# Mutating a minibinder against a bacterial lipoprotein

The target, a bacterial lipoprotein: MRSLPWFLLVAACGPADADGVATADVVGVRVTGDAGAYTFAVSVRSDETGCDRYADWWEVLSADGSLVYRRVLDHSHPGEQPFERDGGPVQIAADERVLVRAHLSPDGYGGEGMEGTVADGFVSIEPAPGFALDLATEPPLPAGCLF

The starting minibinder, 69 residues long: QEPALLAGLDENGEPYFVAVSEKGERRRLSRGLEEYFYAFLAEQGVDRERALRDAAVRNRAFRRYVAAN

The site on the target was mostly loop. A largely nonpolar stretch from Ala143 to Phe147, together with Cys51, made up one part, and Arg71, Asp74, His75 and Arg85 gave it a more polar side. The binder met this surface with its first and third helices, helped by strand and loop residues. All structures and binding effects described here were predicted by a model, and experiments might tell a different story.

## Step 1: Tyr36→Arg

With Tyr36→Arg, in the first helix, the binder was predicted to bind more tightly. The tyrosine had rested against the target's Ala143, whereas the arginine lay along Asp74 and formed a salt bridge with it. That pairing probably outweighed the cost of approaching the target's positive Arg71. The binder's Ser21 also picked up a contact with target Phe147, and this design became the current lead.

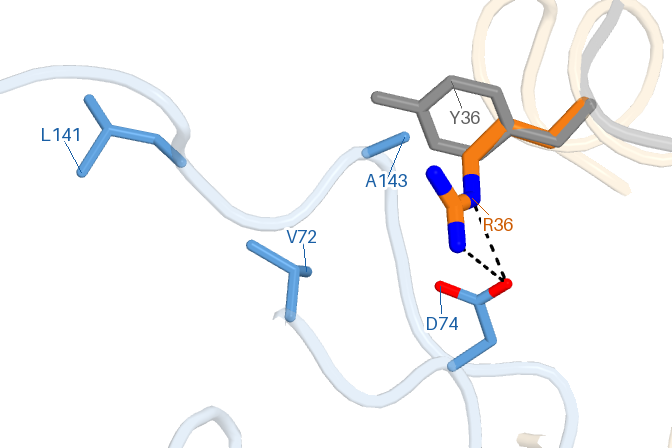
Tyr36→Arg, with the old side chain in gray, the new one in orange, and target residues including Asp74 and Ala143 in blue. The close-ups each come from a single predicted structure, whose polar contacts are dashed; the description keeps to bonds found in a majority of the models.

## Step 2: Arg36→Gln/Phe62→Val

The modelled interface deteriorated sharply with Arg36→Gln/Phe62→Val. Glutamine replaced the salt bridge to target Asp74 with a hydrogen bond. In the third helix, Phe62 had covered the target's Leu146 and Phe147, but the smaller valine reached only Phe147. Either the lost charge or the thinner packing could have been responsible, and neither mutation was kept.

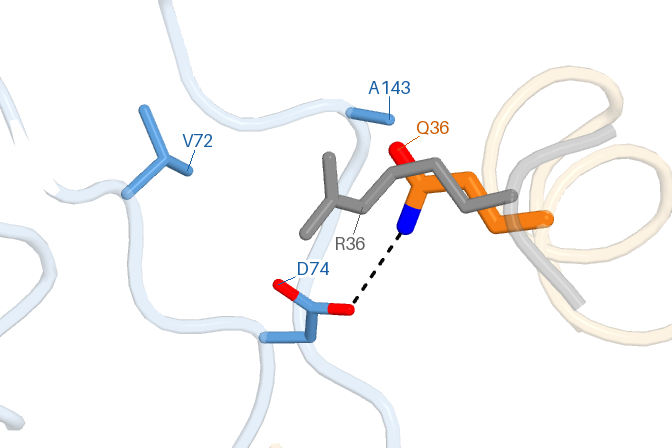
Arg36→Gln beside the target's Val72, Asp74 and Ala143.

## Step 3: Leu33→Ile

The Leu33→Ile variant was expected to be a weaker binder than the current lead. From the first helix, leucine spanned both parts of the site, touching the target's Asp74 and the whole run from Ala143 to Leu146. Isoleucine missed Cys145. It is just as large but branches closer to the backbone, which suggested that shape mattered here.

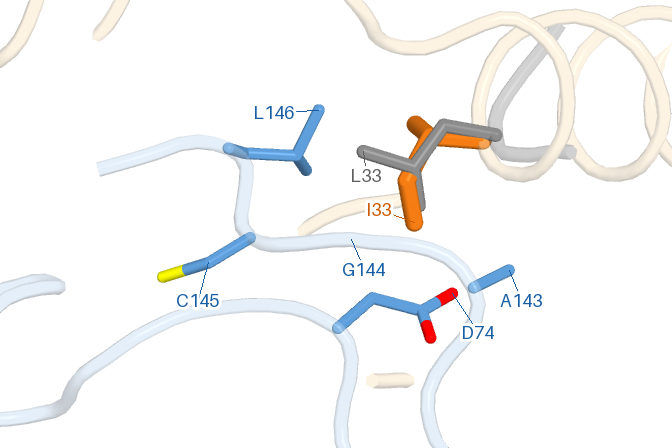
Leu33→Ile against target Asp74 and the loop from Ala143 to Leu146.

## Step 4: Leu33→Gln

Leu33→Gln was predicted to destabilize the complex severely. Glutamine gave up the leucine's contacts with target Asp74 and Cys145, and the binder's Arg36 no longer lay against Asp74. A polar amide is costly to bury without hydrogen-bond partners, a likely problem against this nonpolar loop. Leucine stayed.

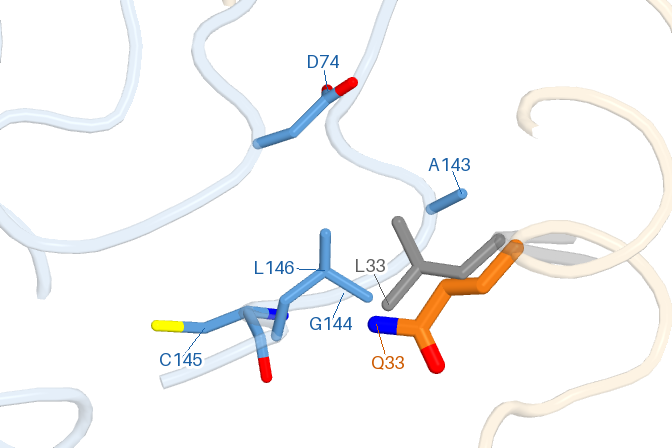
Leu33→Gln with the target's Asp74, Gly144, Cys145 and Leu146.

## Step 5: Arg27→Tyr/Leu33→Ile

Together, Arg27→Tyr/Leu33→Ile were predicted to be very harmful. On the third strand, Arg27 had touched the target's Cys51, while the tyrosine settled on Leu146 and Phe147 instead. The binder's Ala19 lost its contact with Leu146, and isoleucine again missed target Cys145. The setback exceeded that of isoleucine alone, so the tyrosine probably added a cost of its own.

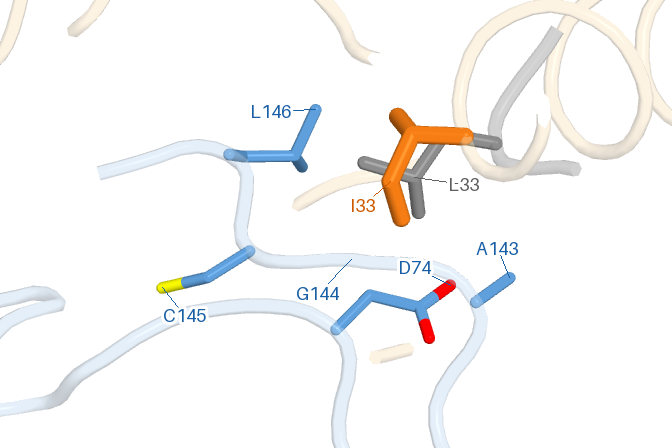
Leu33→Ile, from this pair, beside target Asp74 and Ala143 to Leu146.

## Step 6: Ala19→Trp/Ala67→Gln/Asn69→Thr

The design carrying Ala19→Trp/Ala67→Gln/Asn69→Thr was predicted to bind much more weakly. Tryptophan, on the second strand, reached the target's Phe147 as well as Leu146, but the binder's Pro3 and Ser21 lost Phe147, perhaps crowded out by the large ring. Near the C-terminus, Gln67 kept the backbone hydrogen bond to target Arg85, while Thr69 exchanged a bond to target Arg71 for bonds to Asp74 and His77. The individual effects could not be separated.

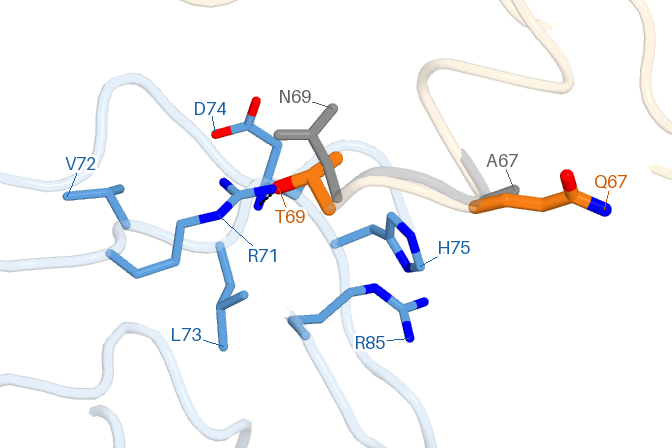
Asn69→Thr and Ala67→Gln near the target's Arg71, Asp74, His75 and Arg85.

## Step 7: Leu29→Val/Leu33→Ile

Leu29→Val/Leu33→Ile left predicted binding about the same. Valine, in a binder loop, still touched the target's Leu146, and this time isoleucine retained Cys145, although the binder's Arg36 fitted less closely against Asp74. The smaller neighbour may have given the isoleucine room to settle. With no clear gain, the current lead stood.

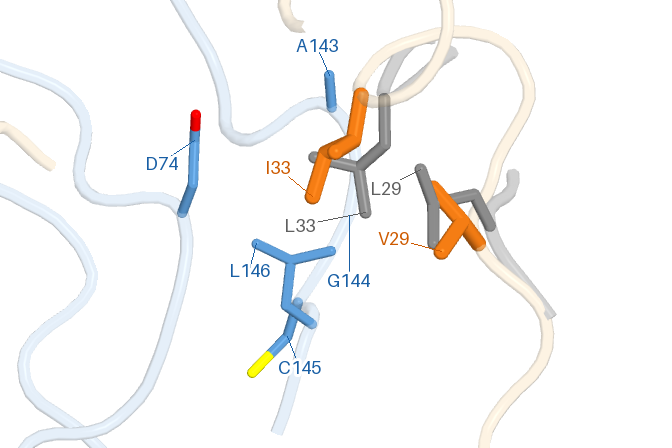
Leu33→Ile and Leu29→Val with target Asp74 and the Ala143 to Leu146 loop.

## Step 8: Arg27→Glu/Ala68→Met

A weaker binder was expected from Arg27→Glu/Ala68→Met. Glutamate lost the arginine's contact with target Cys51 and only grazed Leu146. Its negative charge may also have been unwelcome near the target's Asp52. At the end of the third helix, methionine preserved the backbone hydrogen bond to target Arg71 but added nothing through its side chain.

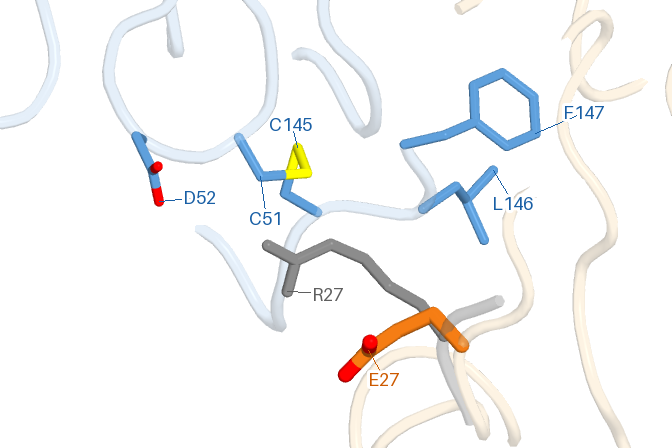
Arg27→Glu among the target's Cys51, Asp52 and Cys145 to Phe147.

## Step 9: Phe62→Val/Asn69→Tyr

Phe62→Val/Asn69→Tyr was predicted to destabilize the complex greatly. Valine again failed to reach the target's Leu146, and the terminal tyrosine traded the hydrogen bond to target Arg71 for a main-chain bond with Asp74. Both designs containing Val62 had fared badly, which pointed to a need for the aromatic ring, though neither tested its removal alone.

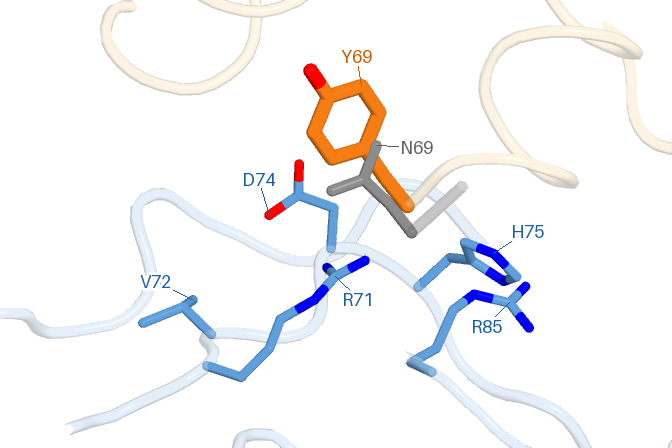
Asn69→Tyr beside target Arg71, Asp74, His75 and Arg85.

## Step 10: Arg27→Val/Leu33→Phe/Val66→Trp

With Arg27→Val/Leu33→Phe/Val66→Trp, the modelled interface deteriorated badly. Phenylalanine touched the same target residues as leucine, tryptophan in the third helix added target Leu146, and Val27 met Phe147 in place of Cys51. Elsewhere in the binder, however, Pro3 came off Phe147, Ala19 came off Leu146, and Ser30 lost its hydrogen bond to target Ala143. The extra bulk may have shifted the binder on the loop.

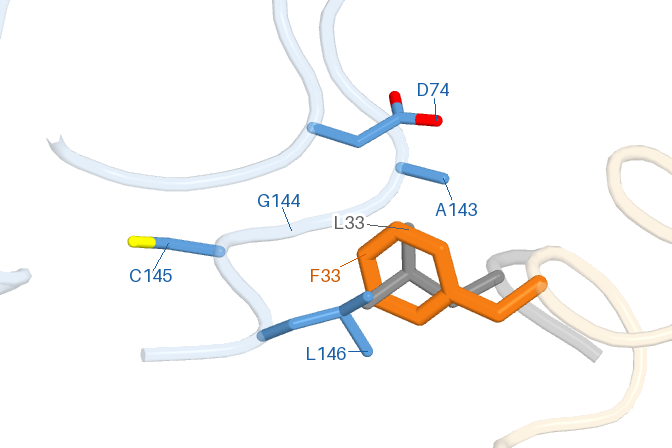
Leu33→Phe against the target's Asp74 and Ala143 to Leu146.

## Step 11: Pro3→Ala

Pro3→Ala was predicted to be harmless, though no real improvement. From the binder's N-terminal loop, alanine touched the target's Phe147 as proline had, so the contact apparently did not depend on the rigid ring. The current lead was retained.

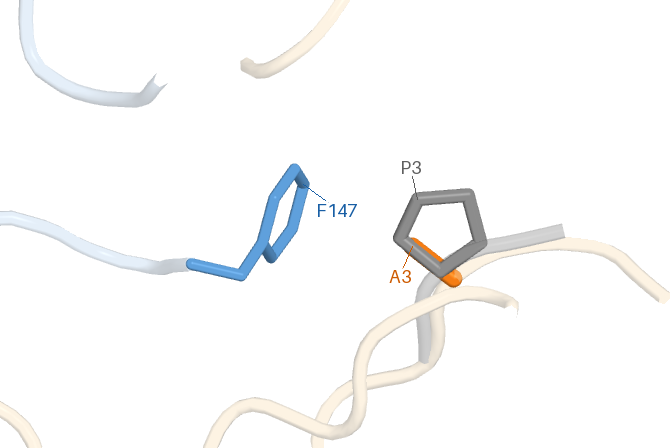
Pro3→Ala next to target Phe147.

## Step 12: Arg36→Gly

After Arg36→Gly, the design was predicted to bind more weakly. Glycine made no lasting contact with the target, and the salt bridge to Asp74 disappeared. This supported the value of the charge pair, although glycine also tends to loosen helices, which could have contributed.

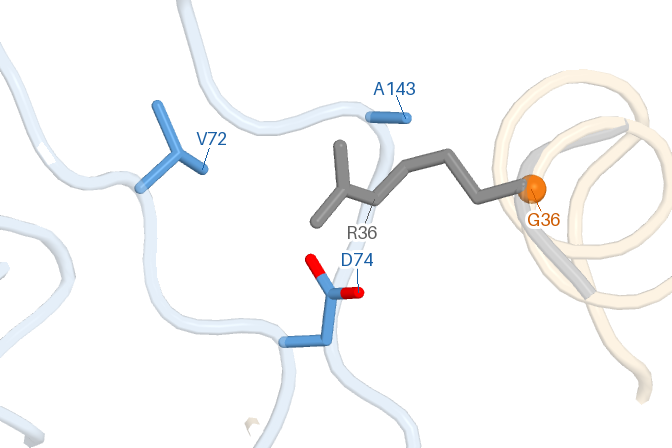
Arg36→Gly with the target's Val72, Asp74 and Ala143.

## Step 13: Leu33→Ile/Ala68→Tyr

The Leu33→Ile/Ala68→Tyr variant was expected to bind about as well as the current lead, and was not carried forward. Isoleucine missed the target's Cys145, while tyrosine kept the backbone hydrogen bond to target Arg71 and also leaned against that residue. Aromatic rings pair well with arginine, so this contact may have offset the cost of isoleucine.

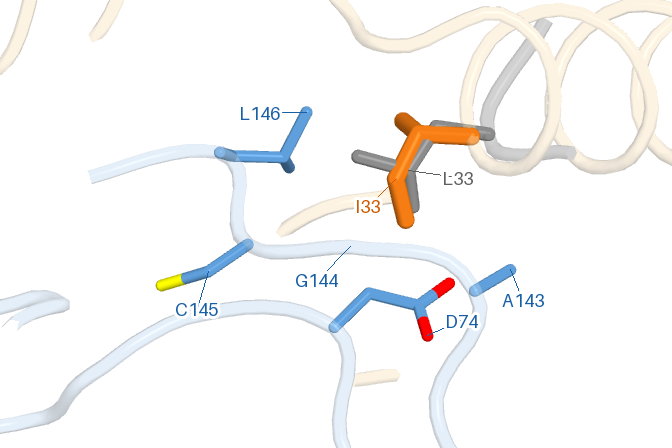
Leu33→Ile facing target Asp74, Ala143, Cys145 and Leu146.

## Step 14: Pro3→Val/Ser30→Thr

The modelled interface improved with Pro3→Val/Ser30→Thr. Both loop positions kept their roles, valine against the target's Phe147 and threonine hydrogen-bonded to the backbone of Ala143, and the binder's Ala19 now reached Phe147 too. The branched side chains may have made the fit snugger, but the contacts did not show which mattered more. Both joined Arg36 in the current lead.

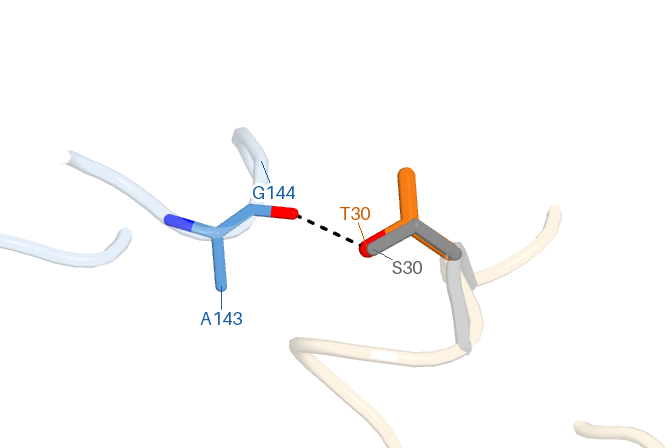
Ser30→Thr beside the target's Ala143 and Gly144.

## Step 15: Arg27→Phe/Leu33→Trp/Val66→Thr

Arg27→Phe/Leu33→Trp/Val66→Thr was expected to give a far weaker binder. The variant could not be placed reliably on the target, so its contacts were unknown. In the current lead, Arg27 touched target Cys51 and hydrogen-bonded to the backbone of Cys145, while Val66 sat against target His75 and Phe147. Disturbing these while putting a tryptophan into the leucine's space was plausibly too much for the site.

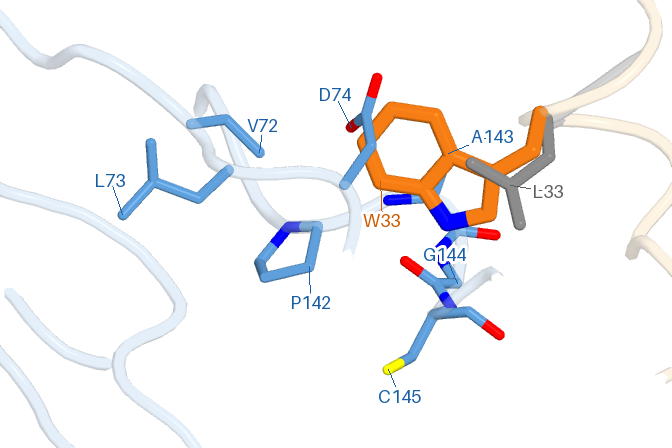
Leu33→Trp, with the variant laid onto the earlier design's pose, near target Val72 to Asp74 and Pro142 to Cys145.

## Step 16: Leu33→Asp/Ala68→Asp

The pair Leu33→Asp/Ala68→Asp was predicted to be severely harmful. Again, no trustworthy binding arrangement emerged. A buried carboxylate at position 33 was the likelier cause, given the result with glutamine there and the fact that Ala68 had bonded to target Arg71 through its backbone. A contribution from Asp68 could not be excluded.

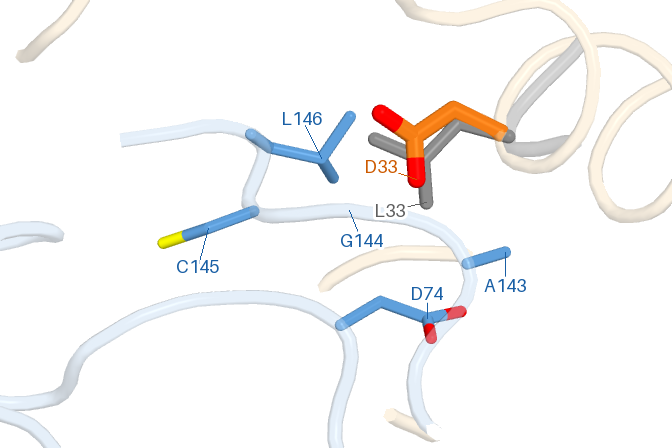
Leu33→Asp, with the variant superposed on the earlier design's pose, beside target Asp74 and Ala143 to Leu146.

## Step 17: Glu34→Gln/Ala55→Glu/Asn69→Ala

Glu34→Gln/Ala55→Glu/Asn69→Ala was predicted to stabilize the complex, and the variant became the current lead. Alanine gave up the asparagine's hydrogen bond to target Arg71, stayed against Asp74 and formed a main-chain bond with it. The binder's Arg36 also no longer sat close to Arg71, which may have eased repulsion. Positions 34 and 55, in the first and third helices, made no persistent target contact before or after, so any part they played was unexplained by the contacts.

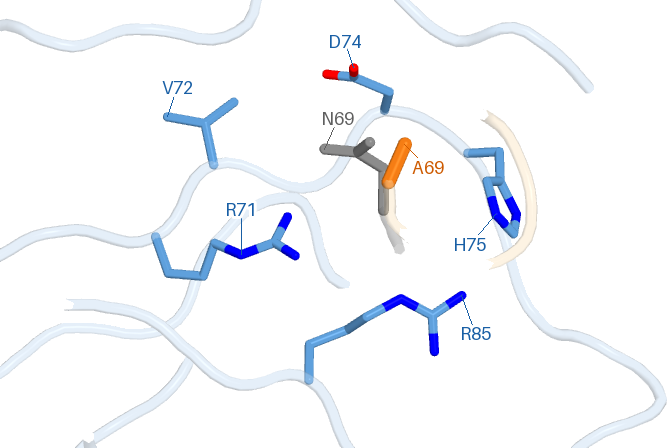
Asn69→Ala near the target's Arg71, Asp74, His75 and Arg85.

## The final design and what the predictions favored

The best design came from step 17 and was predicted to bind far more tightly than the start, with a confidently modelled interface. It carried Pro3→Val/Ser30→Thr/Glu34→Gln/Tyr36→Arg/Ala55→Glu/Asn69→Ala.

Its sequence: QEVALLAGLDENGEPYFVAVSEKGERRRLTRGLQERFYAFLAEQGVDRERALRDEAVRNRAFRRYVAAA

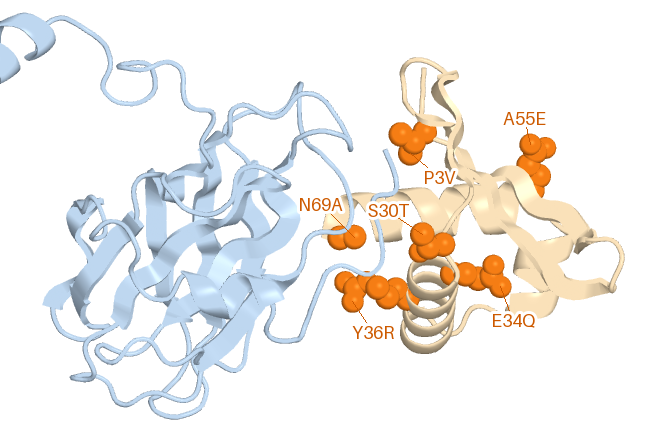
The final complex, with the target in pale blue, the binder in pale orange and the side chains that differ from the start as orange spheres.

The predictions favored a closely fitted nonpolar surface over the target's Ala143 to Phe147 loop. Leucine suited binder position 33 best, and isoleucine matched it only alongside certain other mutations. Phenylalanine appeared preferable at 62, where it covered target Leu146 and Phe147, supported by small or medium nonpolar side chains at binder positions 3, 19, 29 and 66.

Around that patch, they favored arginine at 36 to pair with target Asp74, a small hydroxyl side chain at 30 for the backbone of Ala143, and arginine at 27 beside Cys51, although that arginine was never replaced alone. The binder's Tyr65, never mutated, also hydrogen-bonded to Asp74. Positions 66 to 69 held the target's polar side largely through their backbone, and alanine sufficed from 67 onward.

The changes to avoid, on these predictions, were a polar side chain at 33 and loss of the positive side chain at 36. Less certainly, since they came only in combinations, the same applied to shrinking Phe62 and to placing large aromatic rings at 19, 27, 33 or 66.